# Fitting a Minibinder to a Thioesterase

The binder covers a patch of an Actinomycetes thioesterase where helices and loops meet a run of strands, forming a largely nonpolar surface with charged edges. The binder itself has 63 residues and three helices.

Target sequence: MGRTTDRFTPVTSTAHPSFAQLVDLPAYAEQPVPVAFEDNNGHLNVRHYLGIGSEGLDESLVDLGIPMDWPLREGHACFAAEHHVTYLHELRTGDRMSVRVRLLGRSERAAHALVYILDETHERVSAVFEEIFLHIDLSDRRTAPWPADVAANLDRRIAEHAALPFEAATSGSLALR

Starting binder: SFHMDLSDEGMLEQLLAYLKKVFAQYGLDFDKAKAELEAQGASKEEIVDEIMEYLKKVMEANQ

Backbone model:
């Protein structure tokens, strides 16, 4: 067995950062779990986790030049292409939650992120979404290169996130192309 | 995993979900608007186009 982490990187690693590490990132989509999102067991219905994660991701991109009304105002969109999801701890109705985002990288037309849903009430990580999302030009509904200013903003945020003092634990299943 | 293509059914569903969020911001009933267009025989792509055009007008009126 390898004795250093430098030599052996798990292909499918799911060792995730702690709540304490992640709360240094900005919080998005902050809200209590609504009664309307409850499953039959008093927990956040699994179908709503993706929507909450996506909302938080979208909020995190606004300062990078990707406003919430980008599709209507500019004819551009970011749409998810792939997810890998790990559910760690249930959220219950009334628990306070937040979304934290770590940008991992980008290509000419895509970006790679980890999206964390945190249980603020119990101070634990509830779910982790690893996501590839695409830049779409809605005039022809095809992927397109990131606008230059957005690309620069993405690169700056990626560098900031790469400097965080904890590992980004990826699934090993998703890759930028 | 999910693969994005805007000429694809899945891509149109993501765009509809976005438009539903914008409807909610303006206090508009997305499900009703979509159902009315469906009753008129509109395709999913036509529904997306019609709703986007409508929202652009709503946004201009609220500037």
């Amino acid at each position: 067995m390898g004795r250093t982490t430098d030599r052996f990187t798990p292909v499918t690693s799911t060792a995730h950062p702690s709540f304490a590490q992640l709360v240094d990132l900005p919080a998005y989509a902050e809200q209590p779990v609504p009664v309307a999102f409850e499953d039959n067991n008093g927990h956040l219905n699994v179908r709503h986790y993706l929507g909450i994660g996506s909302e938080g991701l979208d909020e995190s991109l606004v300062d990078l030049g990707i406003p919430m009304d980008w599709p209507l105002r500019e004819g551009h969109a970011c749409f998810a292409a792939e997810h890998h999801v790990t559910y760690l701890h249930e959220l219950r109705t009334g628990d306070r939650m937040s979304v934290r985002v770590r940008l991992l990288g980008r290509s000419e037309r895509a970006a790679h992120a980890l999206v964390y849903i945190l249980d603020e009430t119990h101070e634990r990580v509830s779910a982790v979404f690893e996501e590839i999302f695409l830049h779409i030009d809605l005039s022809d509904r095809r992927t397109a290169p990131w606008p230059a200013d957005v690309a620069a903003n993405l690169d700056r945020r990626i560098a900031e996130h790469a400097a965080l003092p904890f590992e980004a634990a990826t699934s090993g299943s998703l890759a930028l192309r | 995993s999910f693969h994005m293509d805007l000429s694809d059914e899945g891509m149109l569903e993501q765009l509809l979900a976005y438009l539903k969020k914008v409807f909610a911001q303006y206090g508009l009933d997305f499900d009703k608007a979509k159902a009315e267009l469906e009753a008129q025989g509109a395709s999913k792509e036509e529904i997306v186009d019609e709703i986007m055009e409508y929202l652009k007008k709503v946004m201009e009126a609220n500037q």

All structures here are computed, so every effect on binding is a prediction rather than a measurement.

At the start, binder helix 1 lies across target Phe79, and helices 1 and 3 both meet target Leu72. Each mutant is made from the best design so far, the incumbent, and compared with it. Residues belong to the binder unless marked as the target's.

## 1. F2Q and D8K

Q: Phe2, in the N-terminal loop, rests on target Ala81; Asp8, in helix 1, has no lasting contact. Where does the F2Q/D8K mutant land relative to the start?

A: Far above it in predicted binding, becoming the incumbent. Gln2 only grazes target Arg177 and Lys8 stays free, but His3, Met4 and Gln14 gain contacts with target Arg109, Ile132 and Ala80, respectively. The loop may settle better, though neither mutation can be credited alone.

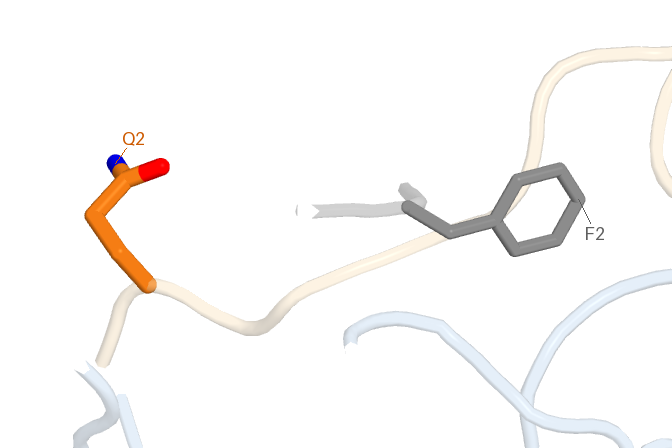
F2Q, with the old binder laid onto the new pose, the old side chain gray and the new orange (target residues, blue in close-ups, are too distant to draw here). Dashes in these pictures mark polar contacts in a single prediction; the discussion ignores those that don't recur across predictions.

## 2. E45Y

Q: Glu45, in helix 3, forms a salt bridge with target Arg141. Does E45Y reduce affinity?

A: Yes, predicted affinity decreases. Tyr45 lies against that arginine, but a neutral ring probably cannot replace the charge pairing.

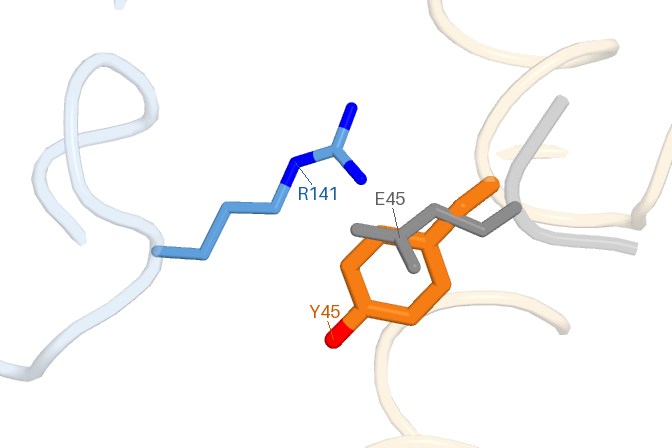
E45Y beside target Arg141.

## 3. Y18I

Q: Tyr18, in helix 1, hydrogen-bonds to the backbone of target Met68 and touches target Pro71 and Leu72. Should I expect Y18I to boost binding?

A: No, expect a decline. Ile18 meets target Pro71 and Phe79 but cannot make the hydrogen bond, and His3 and Met4 lose contacts. In this background, the losses apparently outweigh the new packing.

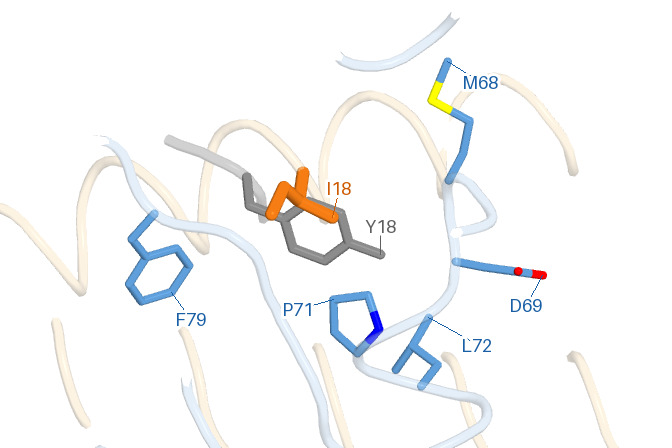
Y18I among target Met68, Pro71, Leu72 and Phe79.

## 4. Q63D

Q: Gln63, at the C-terminus, has no regular partner on the target. What is the predicted effect of Q63D on binding?

A: Positive, and the mutation is kept. Asp63 forms a salt bridge with target Arg73, which Met59 now touches too. The charge pair probably secures the end of helix 3.

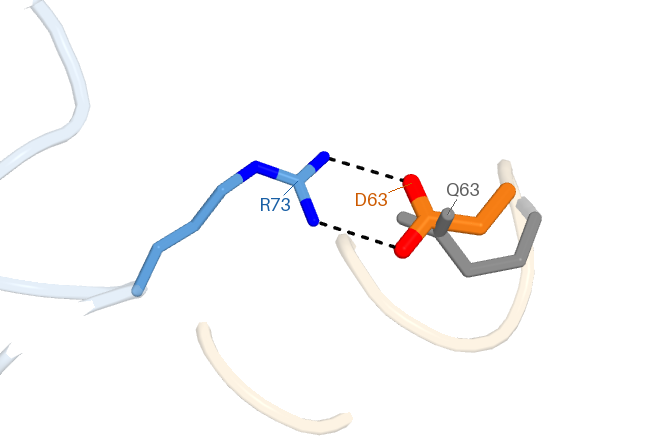
Q63D beside target Arg73.

## 5. Q2Y, E45L and M59Q

Q: Gln2 has no stable contact, Glu45 pairs with target Arg141, and Met59 in helix 3 covers target Leu72 and Arg73. Do Q2Y, E45L and M59Q weaken or strengthen the grip?

A: They greatly weaken the modelled grip, and the binder sits differently. Tyr2 and Leu45 merely brush the target, while Gln59 disengages. Losing both a salt bridge and a nonpolar contact is a plausible cause.

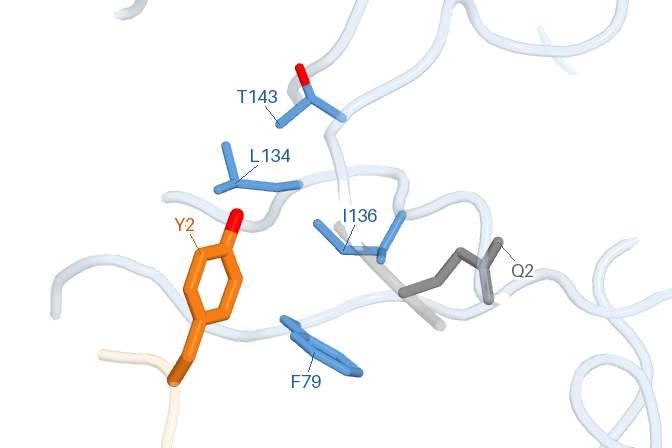
Q2Y near target Phe79, Leu134 and Ile136, with the old binder laid onto the new pose.

## 6. Y18I, K21R and M59I

Q: Tyr18 bonds to the backbone of target Met68, Lys21 in helix 1 pairs with target Glu55 and Asp58, and Met59 touches target Leu72 and Arg73. What do Y18I, K21R and M59I do to binding?

A: They enhance predicted binding, and all three carry forward. Ile18 meets target Pro71 and Phe79; Arg21 keeps the bridge to target Asp58 while lying along target Glu55 and Met68; Ile59 contacts target Asp69 and Leu72. Since Y18I alone lost ground, its companions may compensate for it or change how it fits.

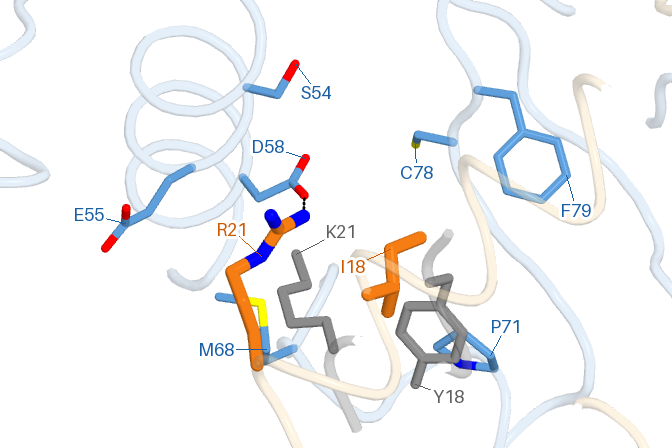
Y18I and K21R among target Glu55, Asp58, Met68, Pro71 and Phe79.

## 7. Q2R, L55F and K56N

Q: Gln2 now touches target Leu134 and bonds to the backbone of target Arg177; Leu55 and Lys56 in helix 3 contact target Leu72. Where does Q2R/L55F/K56N land relative to the incumbent?

A: Far below it, by prediction. Arg2 puts a positive charge near target Arg177. Phe55 still reaches target Leu72, but Asn56 hardly does. Repulsion and thinner packing may both contribute.

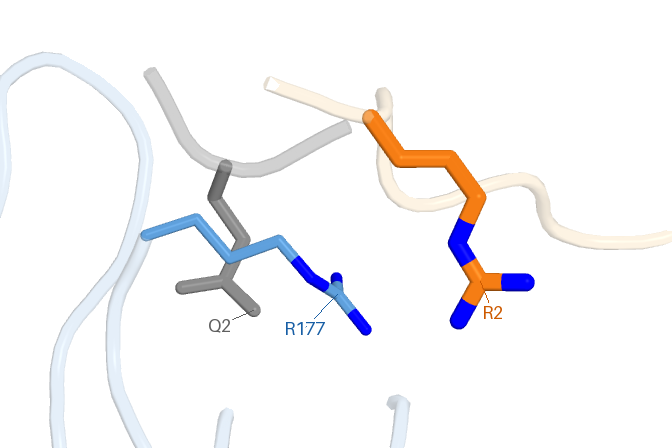
Q2R near target Arg177, with the old binder laid onto the new pose.

## 8. S1D, L6F and L55M

Q: In the N-terminal loop, Ser1 skims target Arg109 and Arg177, and Leu6 nestles against target Phe79, Ala81 and Leu134. Leu55 touches target Leu72. Do S1D, L6F and L55M reduce affinity?

A: Yes, computed affinity falls. Asp1 finds no salt bridge, Met55 keeps the existing contact, and Phe6 misses target Ala81. Gln14 and Leu15 also lose some packing, perhaps because the ring nudges helix 1.

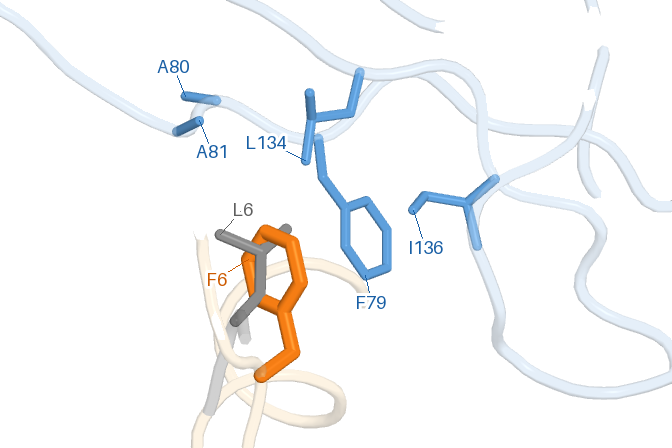
L6F beside target Phe79, Ala81 and Leu134.

## 9. Q2D, M11V and Q14V

Q: Gln2 contacts target Leu134 and Arg177. In helix 1, Met11 touches target Phe79 and Arg141, while Gln14 touches target Phe79 and bonds to the backbone of target Ala80. Should I expect Q2D, M11V and Q14V to boost binding?

A: No, expect a steep decline. The binder cannot be placed reliably, so contacts offer no explanation. Valine's short reach and poor helix-forming tendency are possible causes.

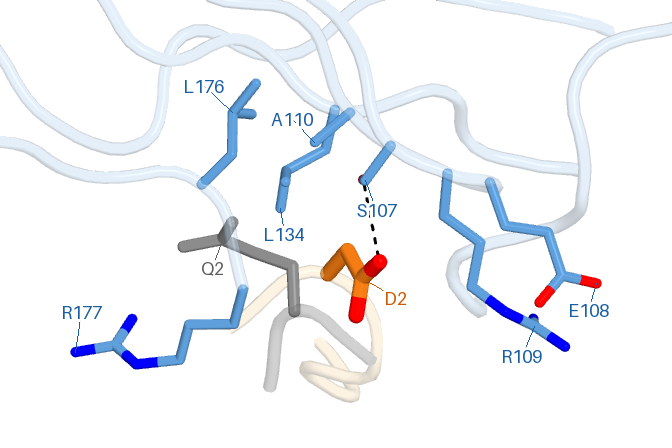
Q2D with target Arg109, Leu134 and Arg177.

## 10. L12D, A33M and K56R

Q: Leu12 in helix 1 grazes target Arg141, Ala33 in helix 2 has no target partner, and Lys56 touches target Leu72. What is the predicted effect of L12D, A33M and K56R?

A: Positive, making this the incumbent. Asp12 takes over from Glu45 as the salt-bridge partner of target Arg141, and Met11 reaches target Ile136. Arg56 stays on target Leu72, and Met33 remains outside the interface. The relocated bridge may help, though it is not tested alone.

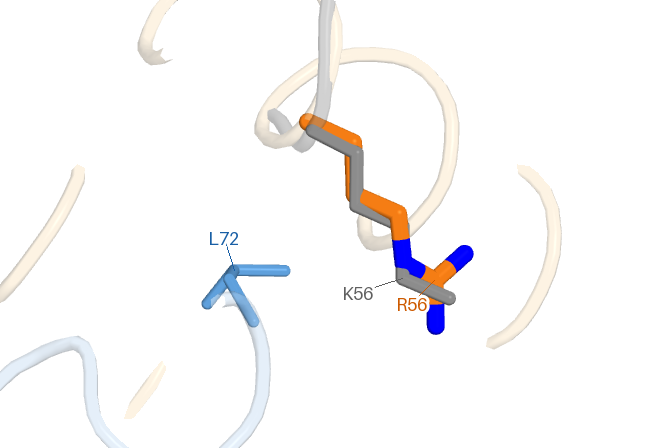
K56R beside target Leu72.

## 11. I59S

Q: Ile59 sits against target Asp69 and Leu72. Does I59S weaken or strengthen the grip?

A: It weakens the predicted grip sharply. Ser59 holds neither contact, and the bridge from Asp63 to target Arg73 disappears. Nonpolar bulk here probably anchors the binder's C-terminal end.

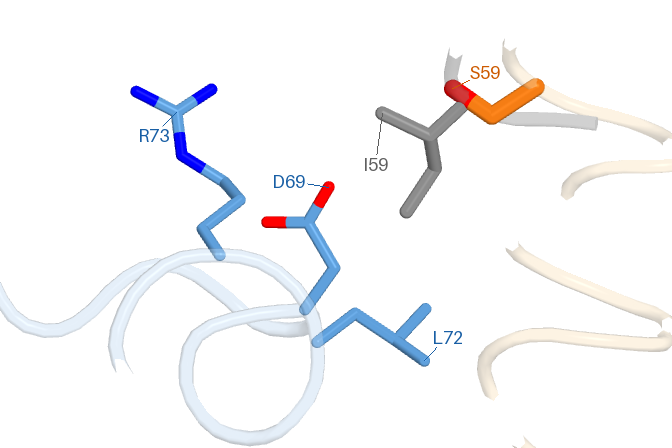
I59S with target Asp69, Leu72 and Arg73.

## 12. D63K

Q: Asp63 pairs with target Arg73. What does D63K do to binding?

A: It impairs modelled binding. Lys63 finds no lasting partner. Together with Q63D, this suggests that negative charge is what helps here.

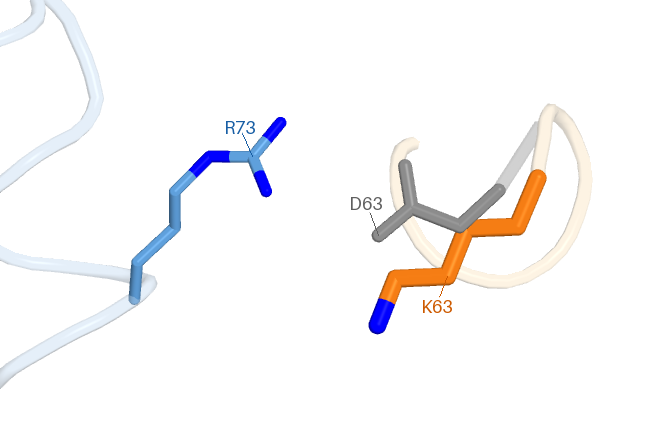
D63K beside target Arg73.

## 13. Q2M, L15I and Y26R

Q: Gln2 now bonds to target His83 through both backbone and side chain. In helix 1, Leu15 touches target Pro71, Phe79 and Leu138, and Tyr26 skims target Asp69 and Arg73. Where does Q2M/L15I/Y26R land?

A: Far below the incumbent in predicted binding. Met2 loses the side-chain bond, Ile15 misses target Pro71, and Arg26 pairs with target Asp69 but approaches positive target Arg73. Any of these could contribute.

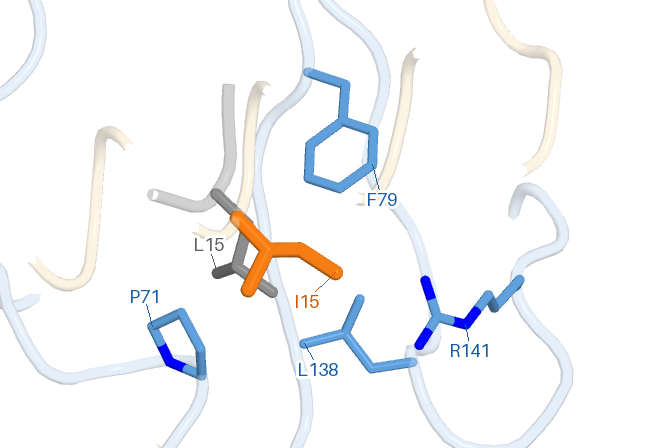
L15I among target Pro71, Phe79 and Leu138.

## 14. K8P and I18Q

Q: Lys8 sits near the like charge of target Arg141, and Ile18 touches target Phe79. Do K8P and I18Q reduce affinity?

A: No, predicted affinity seems steady, and the incumbent stays. Pro8 removes the charge conflict, while Gln18 bonds to the backbone of target Cys78. That bond may substitute for lost packing, or the mutations may offset each other.

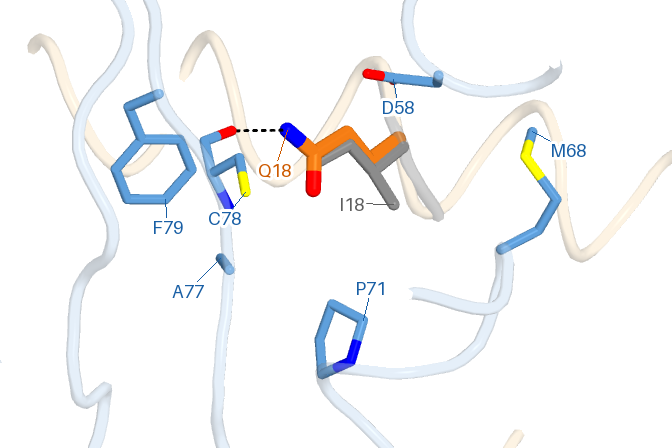
I18Q near target Met68, Cys78 and Phe79.

## 15. I18Y and R56M

Q: Ile18 rests on target Phe79, and Arg56 on target Leu72. Should I expect I18Y and R56M to boost binding?

A: No, expect a large drop. Met56 keeps its contact and Tyr18 regains its bond to target Met68, but Leu15 loses target Pro71, and Arg21 loses target Glu55 and Met68. Tyrosine may suit the earlier Lys21 yet crowd Arg21, although R56M could share the blame.

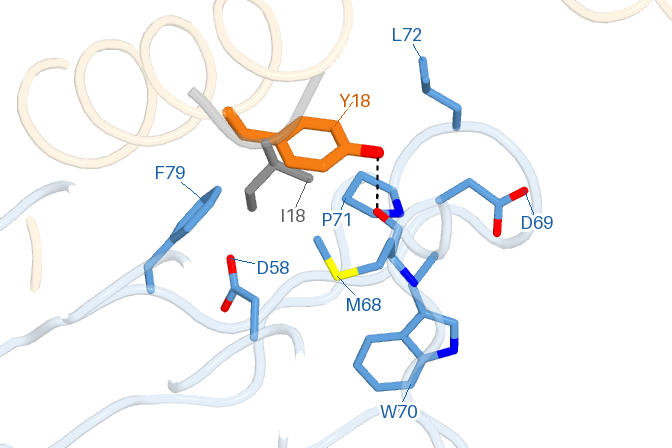
I18Y among target Met68, Pro71, Leu72 and Phe79.

## 16. L6F, D12K and R21K

Q: Leu6 touches target Ala81, Asp12 pairs with target Arg141, and Arg21 spans target Glu55, Asp58 and Met68. In brief, what is the predicted effect of L6F, D12K and R21K?

A: Strongly negative. Phe6 shifts to target Phe79 and Leu134, and Lys12 loses the salt bridge. Lys21 keeps target Asp58 and bonds to target Ser54 but lacks arginine's packing. The charge reversal is a likely contributor, though not isolated.

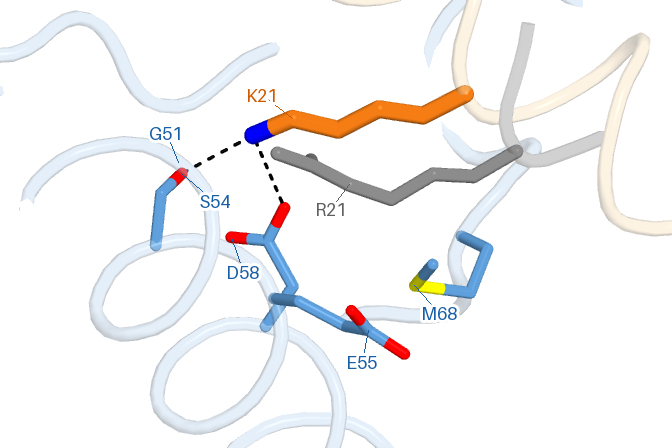
R21K with target Ser54, Glu55, Asp58 and Met68.

## 17. L6F, L15W and Q25L

Q: Leu6 touches target Ala81; Leu15 meets target Pro71, Phe79 and Leu138; Gln25 in helix 1 lies against target Met68. Do L6F, L15W and Q25L weaken or strengthen the grip?

A: They greatly weaken the computed grip. Trp15 keeps leucine's partners, Phe6 moves to target Phe79, and Leu25 to target Asp69. Hydrogen bonds appear elsewhere, but Met11, Val22 and Met52 lose contacts, suggesting that the larger rings disturb the surrounding fit.

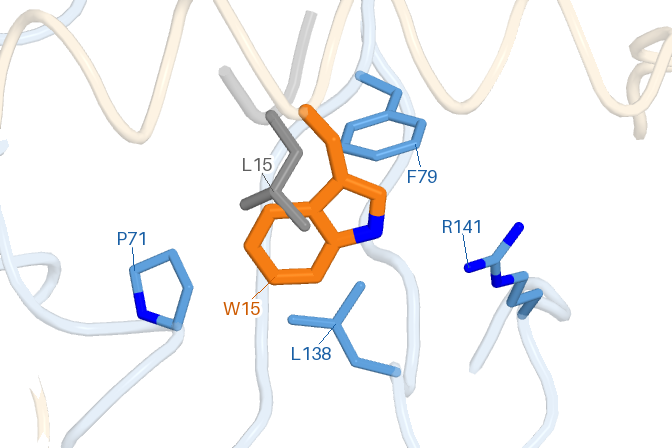
L15W among target Pro71, Phe79 and Leu138.

## What this target wants

The best design is mutant 10, predicted to bind far better than the start. It carries F2Q, D8K, L12D, Y18I, K21R, A33M, K56R, M59I and Q63D.

Final binder: SQHMDLSKEGMDEQLLAILKRVFAQYGLDFDKMKAELEAQGASKEEIVDEIMEYLRKVIEAND

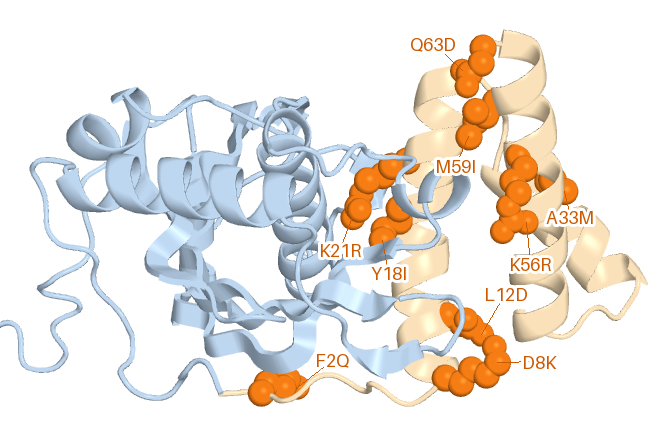
The final complex, with the target pale blue, the binder pale orange and side chains that differ from the start as orange spheres.

The predictions favor a nonpolar center of moderately sized side chains: Met11, Leu15 and Ile18 around target Phe79, and Leu19, Met52, Leu55 and Ile59, joined by Arg56, around target Leu72. The evidence for nonpolar bulk is clearest at position 59, while the best choice at 18 seems to depend on its neighbors.

At the edges, they favor complementary charges: an acid at 63 for target Arg73, an acid at 12 or 45 for target Arg141, and arginine at 21 for target Asp58. Hydrogen bonds from Gln2, the Met4 backbone and Gln14 tie the binder to target His83, Ala81 and Ala80, respectively.

They argue against a small polar residue at 59 and against leaving target Arg73 or Arg141 without an acidic partner. Aromatic rings at 6, 15 or 55 and valines at 11 and 14 also look unfavorable, though these appear only alongside other mutations.